# Nanobody variants against Modifier of suppressor tRNAs

The target was the protein Modifier of suppressor tRNAs, or possibly one domain of it. Its binding site combined β-strands with loops bearing aromatic and charged side chains.

Target sequence: MKHDAILKNSSPYPFNENKALGYVFCDTKNRFNDGEQIVTSFIIEYIRDYNDVTTHIVTKSGTVYKLVYGDMQDNSDV

Starting nanobody (VHH) sequence: ELQLVESGGGLVQAGGSLTVSCAASGFTFSDHVMGWSRQAPGKERELVAMIASDGRAEWADTVEGRFTISRDNAKNTLYLQMNSLKPEDTAMYYCVAFNIVPDGTISSRPLYWGQGTQVTVSG

This is the structural model for those sequences.
């Protein structure tokens, strides 16, 4: 699935569980530098694989985030 | 020149109430998401409440039901009403301004910080 940015090590935002807190990478909209911690707009869709693992989120603004987890030093392909 | 100036801090007994305020200047206050962050001695800074330009508020679980954030866009002033104060609320309270991103996404780091006002809860 195409994505507009990568959101690394995301979690539900404590102030509003319908938003995600995470570290943004490869932001194709040029809103934030790589590694900046952000809070998304409201999540309207969770996209899951066949193992019921969430792989992408879609926000109210239309931004699609690919969810990635792991060590911040790991430079795996995104 | 952009400034955020907090006032209203002080010493209060546990169970008491206190209102702190923040006077903003040098930017278009009504365009920004505003908030209150606090730092207790030896602790990391903690965002306790946020308020959007239209008055919609969000708050940390640790202060739910006890704190009320509000803003007066005509006076460029941010408020935090703190009720049922506990000793663990003792901290320096900072007025913070967040970025304005049209799509509703924010950086978790505030753009601007005030100098802080000390709230001390004895009890």
């Amino acid at each position: 699935m195409k994505h507009d940015a990568i959101l690394k090590n995301s979690s539900p935002y404590p102030f509003n569980e319908n938003k995600a807190l995470g570290y943004v990478f490869c932001d194709t909209k040029n809103r934030f530098n790589d590694g900046e911690q952000i809070v998304t707009s409201f999540i309207i869709e969770y996209i899951r694989d066949y193992n019921d693992v969430t792989t992408h989120i879609v926000t109210k603004s239309g931004t699609v985030y690919k969810l990635v987890y792991g060590d911040m030093q790991d430079n795996s392909d995104v | 020149e952009l400034q955020l100036v907090e006032s209203g801090g002080g010493l209060v007994q546990a169970g008491g109430s206190l209102t702190v305020s923040c006077a903003a200047s040098g930017f278009t206050f009504s365009d920004h998401v505003m908030g209150w962050s606090r730092q207790a001695p030896g602790k990391e800074r903690e965002l306790v409440a946020m308020i959007a330009s239209d008055g919609r508020a969000e708050w940390a679980d640790t202060v739910e039901g006890r704190f009320t954030i509000s803003r007066d866009n005509a006076k460029n002033t941010l408020y935090l009403q703190m009720n049922s104060l506990k000793p663990e609320d003792t901290a320096m309270y900072y007025c913070v301004a967040f970025n304005i991103v049209p799509d509703g996404t924010i950086s978790s780091r505030p753009l601007y910080w005030g100098q802080g006002t000390q709230v001390t809860v004895s009890g």

All complexes were modelled, so structures and binding outcomes alike are predictions rather than measurements. Numbering is sequential along each chain.

At the start, the binder's CDR3 ran along target strand E36 to V39 and reached target R31 and F32. CDR2 and nearby framework residues met target Y13, F15, N16 and K19. Each mutant was made from, and compared with, the current lead, meaning the best design up to that point.

## CDR3 at the target's loops and strand

D103E lengthened a CDR3 aspartate that formed a salt bridge with target R31 and rested against target S61. The mutant was predicted to bind less tightly than the current lead. It could not be placed reliably, but one inference is that the extra methylene moved the charge out of position.

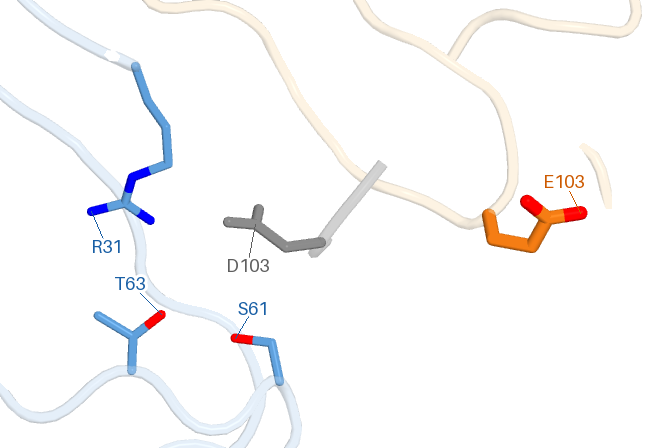
D103E laid onto the earlier design's pose, with the old side chain gray, the new one orange, and target R31, S61 and T63 blue. The close-ups each come from a single predicted structure, whose polar contacts are dashed; some don't hold up in repeat predictions, and the text doesn't count them.

N99R replaced a CDR3 asparagine that only grazed target F32. Predicted binding was greatly improved, and the mutant became the current lead. R99 lay against target F32, hydrogen-bonded to the backbone of target R31 and formed a salt bridge with target E36, while binder I106 stopped packing against target V39. Arginine's length and positive charge probably engaged partners beyond the reach of asparagine.

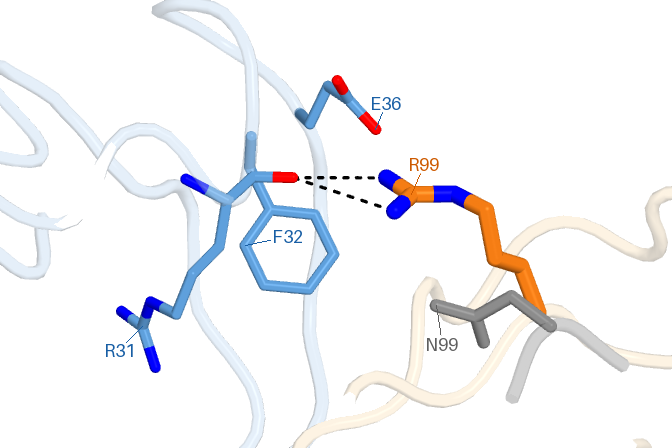
N99R beside target R31, F32 and E36.

I106L altered a CDR3 residue whose backbone hydrogen-bonded to that of target V39. In the model, the mutant associated less readily than the current lead. Leucine kept the bond and even added packing against V39. Isoleucine branches at its β-carbon, which favors an extended backbone, so it may have supported the strand pairing better.

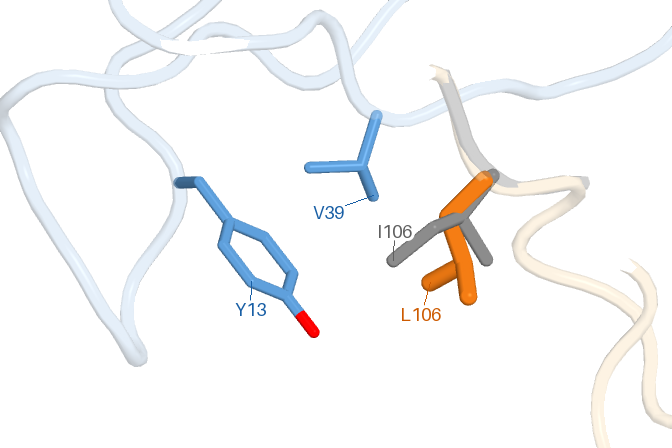
I106L near target Y13 and V39.

G104R put arginine in place of a CDR3 glycine that lightly brushed target S41. The mutant was expected to lose much of its affinity. No dependable pose emerged. The loop may need glycine's backbone freedom here, or may lack room for a long side chain.

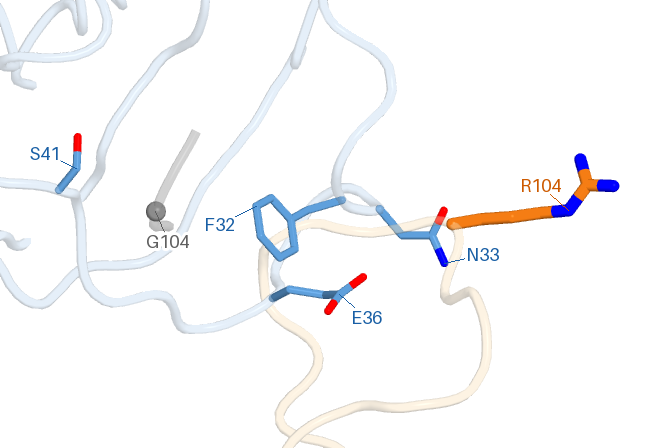
G104R laid onto the earlier design's pose, with target F32, N33, E36 and S41.

## CDR2 and the target's F15 loop

M50A shortened a CDR2 methionine that lay against target Y13 and F15. Predicted binding was weaker than that of the current lead. Alanine made no lasting contact with the target and was probably too short to cover these aromatic rings.

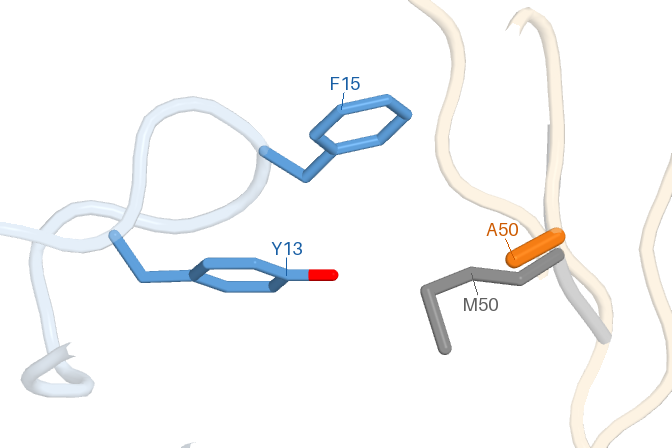
M50A beside target Y13 and F15.

E58I replaced a CDR2 glutamate that packed against target F15 and N16, hydrogen-bonded to N16 and formed a salt bridge with target K19. Modelled binding was severely impaired. The mutant's placement was uncertain, but isoleucine's side chain offers neither charge nor hydrogen bonding, which likely explains the loss.

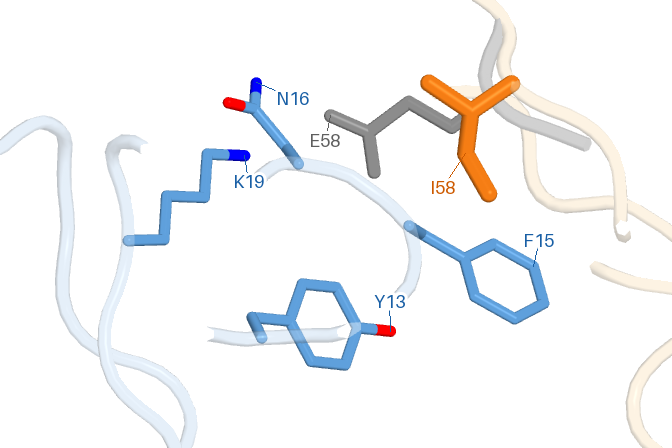
E58I laid onto the earlier design's pose, with target Y13, F15, N16 and K19.

## CDR3 across target R31 to V39

R99F exchanged the binder arginine that contacted target F32, E36 and the R31 backbone for an aromatic residue. The mutant was predicted to associate far less readily than the current lead. It gave no trustworthy pose. A ring could in principle stack on F32, but presumably could not make up for arginine's polar bonds.

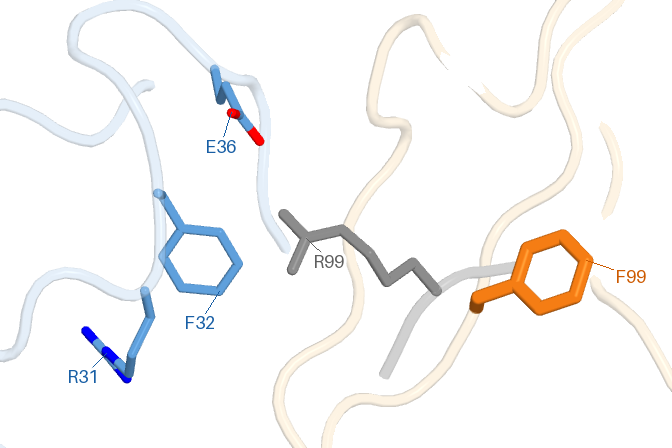
R99F with target R31, F32 and E36.

I106V and S108M were made together. Binder I106 and S108 had paired with the backbones of target V39 and Q37 respectively, and the serine also touched Q37 and made further hydrogen bonds to it. The double mutant was computed to gain affinity, and both changes were carried forward.

The backbone pairing survived, and M108 traded serine's additional hydrogen bonds for packing across target Q37, I38 and V39. Binder S107 picked up contact with target F32 and a hydrogen bond to target E36, while binder M50 lost touch with target Y13. Wider nonpolar coverage of the strand may have helped, although neither change was tested alone.

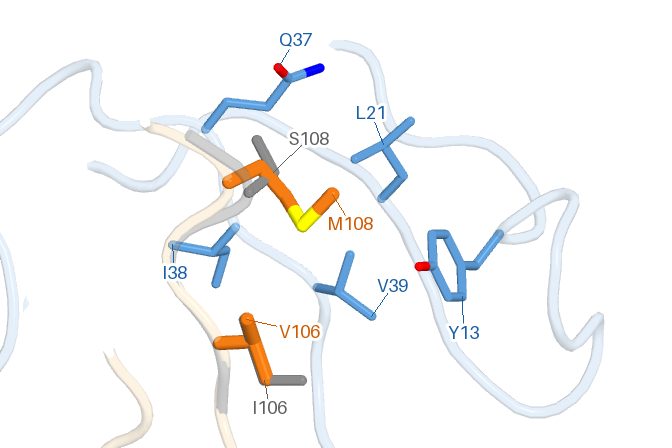
I106V and S108M with target Y13, L21, Q37, I38 and V39.

R99F was next combined with D103N. Binder R99 had engaged target R31, F32 and E36, and binder D103 had paired with the charge of R31. The mutant was predicted to bind far less tightly than the current lead. No reliable complex was obtained. Both changes removed a salt-bridging charge, but R99F had been very damaging alone, so the effect of D103N remained unclear.

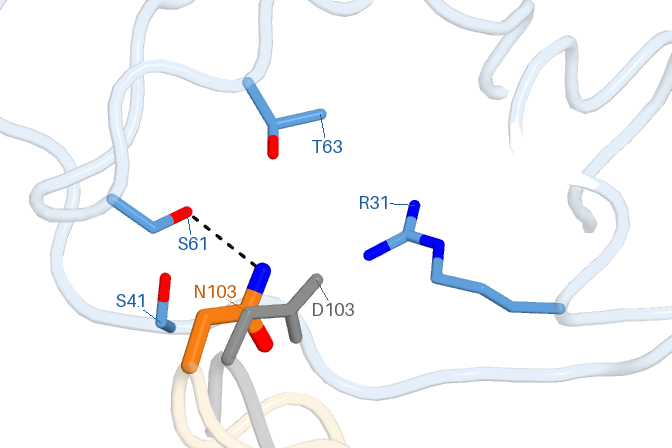
The D103N change with target R31, S41, S61 and T63.

D103G removed the binder side chain that formed the salt bridge with target R31. Computed binding was impaired. Glycine only skimmed target S41 and S61, and binder T105 lost its hydrogen bond to R31. The aspartate may therefore have both attracted R31 and positioned it for T105.

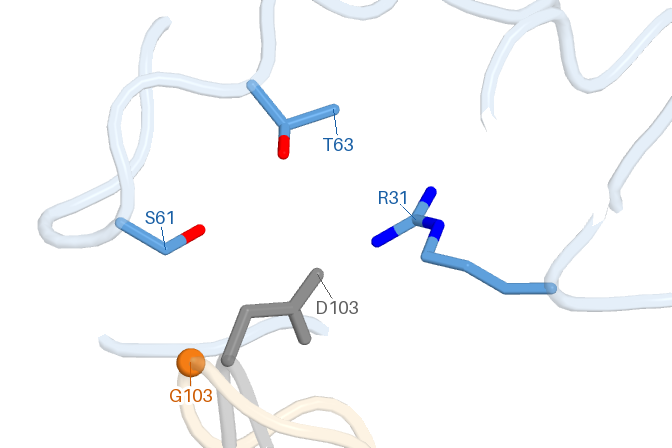
D103G near target R31, S61 and T63.

I100V trimmed a CDR3 residue that had no persistent contact with the target. In the model, the mutant associated more readily, and it became the current lead. Valine made no steady contact either, so the contacts did not explain the gain.

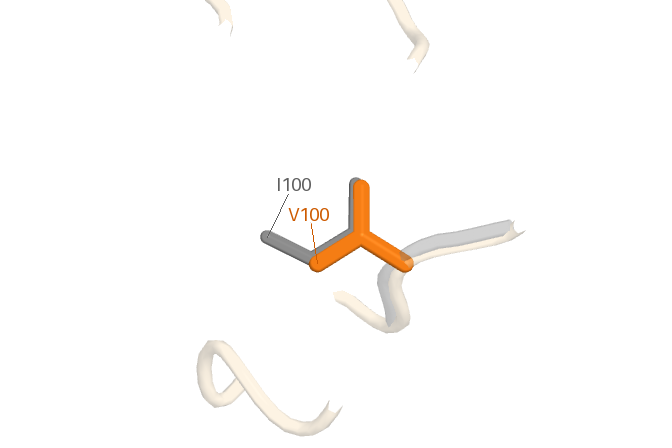
I100V, with no target residue close enough to be drawn.

S107W enlarged a CDR3 serine that touched target F32 and hydrogen-bonded to target E36. A large loss of affinity was predicted. Tryptophan still contacted both residues, but binder R99 lost its hold on target R31, F32 and E36. The bulky ring probably crowded the arginine out of their shared patch.

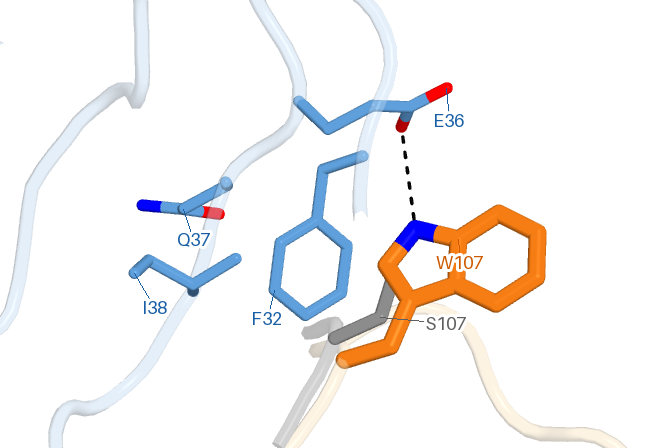
S107W with target F32, E36, Q37 and I38.

V106N put a polar side chain on the binder residue paired with the backbone of target V39. The mutant was modelled as binding much less tightly than the current lead. Its pose was unresolved. Asparagine favors strand geometry less than valine does, which may have undermined the pairing.

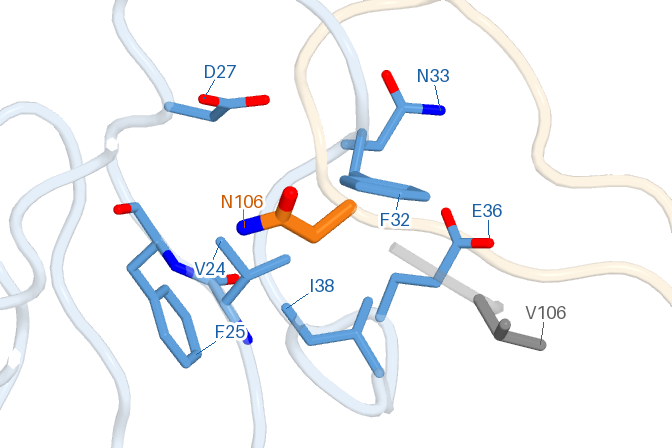
V106N laid onto the earlier design's pose, with target residues including F32, N33, E36 and I38.

M108F replaced the binder methionine lying across target Q37, I38 and V39. Predicted binding was strongly impaired. Phenylalanine kept the backbone bond to Q37, packed against Q37 and V39 and reached target Y13 and L21, but no longer touched I38. A rigid ring may have fitted the strand less well than a flexible chain, despite its wider reach.

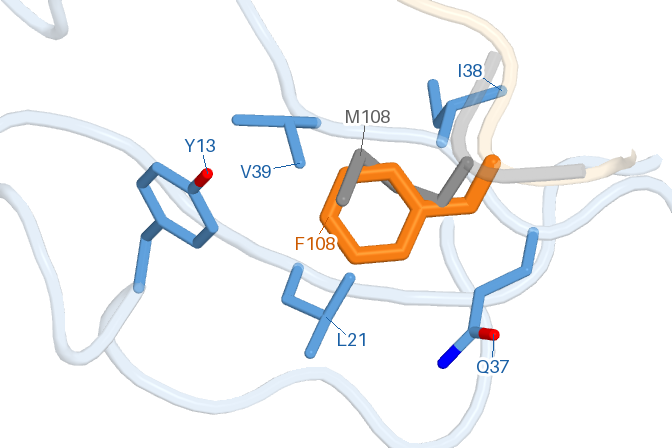
M108F among target Y13, L21, Q37, I38 and V39.

V106F introduced a ring where the binder's backbone bonded to target V39. The mutant was expected to associate far less readily than the current lead. F106 kept that bond and packed against V39, while binder E58 gained a hydrogen bond to target Y13 and binder R109 a salt bridge with target E36. However, binder L47 and M50 came away from target F15, and E58 lost its bond to target N16. The ring seems to have shifted the neighbouring part of the interface.

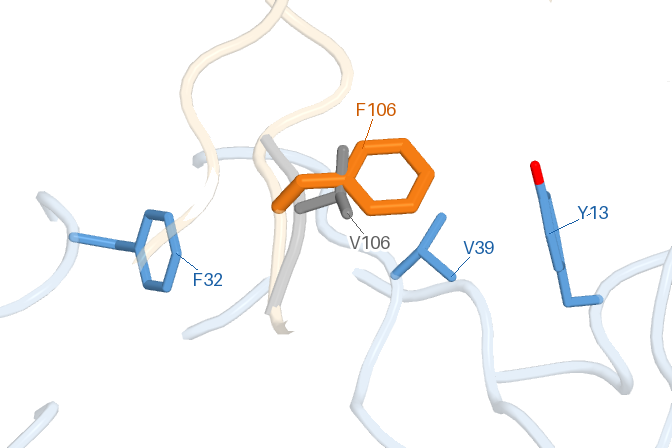
V106F with target Y13, F32 and V39.

V101P changed a CDR3 valine that rested against target R31 and F32. The mutant was computed to lose a great deal of affinity. Proline touched the same residues, so the contacts offered no explanation. Its constrained backbone and missing amide hydrogen may have strained the loop.

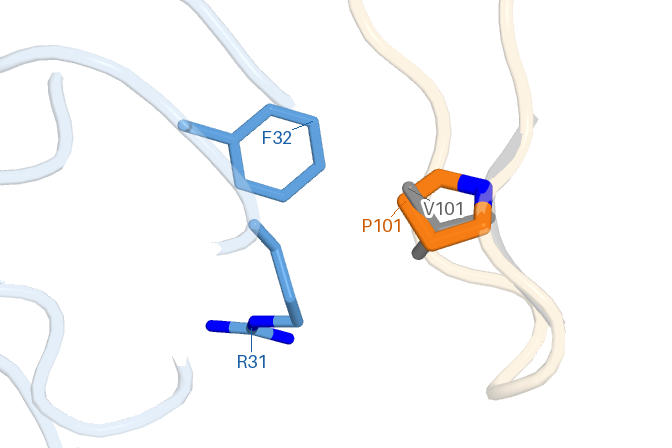
V101P beside target R31 and F32.

T105S took a methyl group from a CDR3 threonine that hydrogen-bonded to target R31 and sat against target F32 and I38. The mutant was predicted to bind less tightly than the current lead. Serine retained only the F32 contact, although binder D103 gained a backbone hydrogen bond to target S41. The methyl probably supplied packing and helped orient the hydroxyl.

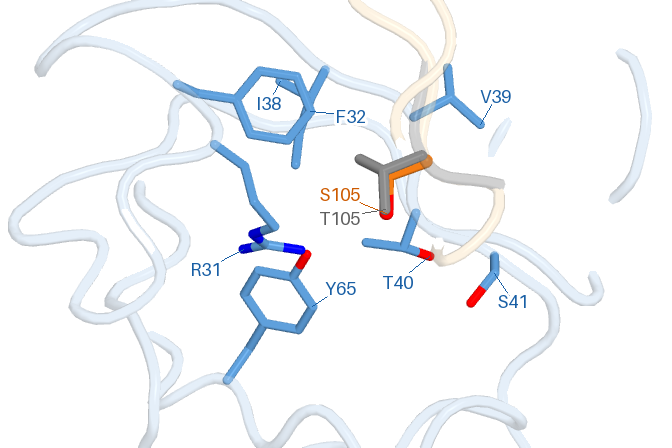
T105S with target residues including R31, F32, I38 and S41.

V106L lengthened the binder valine whose backbone paired with target V39. Modelled binding was impaired. Leucine preserved the pairing and added packing against V39, but binder E58 lost its hydrogen bond to target N16. As with I106L, the result suggested a preference for β-branching here.

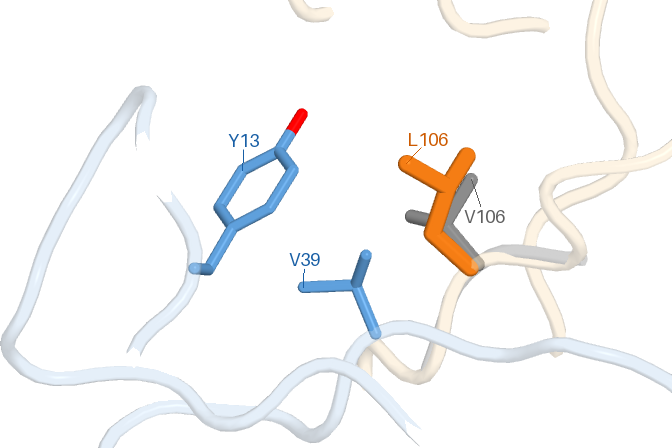
V106L near target Y13 and V39.

## CDR2 beside target F15

W59Y placed a smaller aromatic residue at a CDR2 position that made only glancing contact with target F15. The mutant was predicted to associate more readily than the current lead, and the change was kept. Tyrosine's contact with F15 was just as marginal, leaving the gain unexplained.

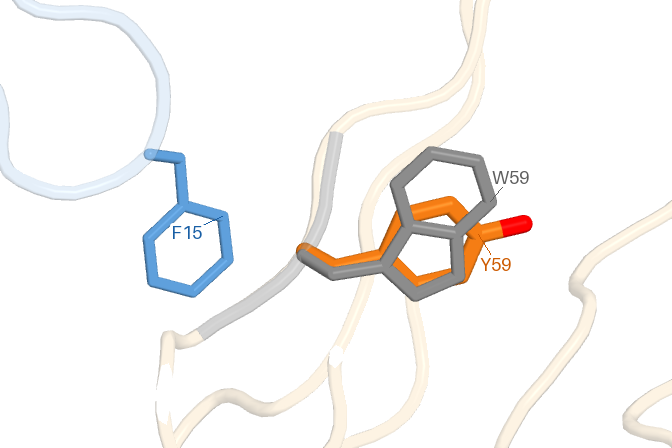
W59Y beside target F15.

## The whole interface

The best design overall carried W59Y, N99R, I100V, I106V and S108M, and its predicted binding was far better than that of the starting nanobody.

Final sequence: ELQLVESGGGLVQAGGSLTVSCAASGFTFSDHVMGWSRQAPGKERELVAMIASDGRAEYADTVEGRFTISRDNAKNTLYLQMNSLKPEDTAMYYCVAFRVVPDGTVSMRPLYWGQGTQVTVSG

Its interface was modelled with confidence. Framework residues L47 and A60 joined binder M50 and E58 around target F15, and binder R109 formed a salt bridge with target E36. Binder R56 sat near the like charge of target K19, a possible repulsion that no mutant tested.

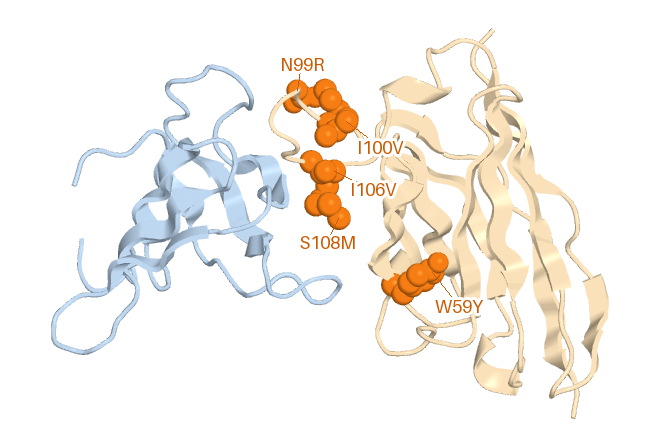
The final complex, with the target pale blue, the binder pale orange and the side chains that differ from the start as orange spheres.

## What the target wants from a binder

Around target R31, F32 and E36, the predictions favored complementary charges of suitable length: a long arginine at binder position 99 and a short aspartate at 103. Binder V101, T105 and a small S107 completed this patch, with glycine preferred to arginine at 104.

Along target Q37 to V39, they favored backbone pairing, with a β-branched nonpolar residue at binder 106 and flexible methionine at 108. The gain from valine and methionine was shown only for the pair. At the target's F15 loop, they favored nonpolar reach from binder M50 and an acidic E58 facing target N16 and K19. Binder Y59 and V100 were also preferred, for no reason evident in the contacts.

The predictions argued against removing the binder's charges at 58, 99 or 103, shortening 50 or 105, and placing proline at 101, leucine or asparagine at 106, or aromatic rings at 106 to 108. Larger side chains on that strand often added local contacts while weakening predicted binding overall.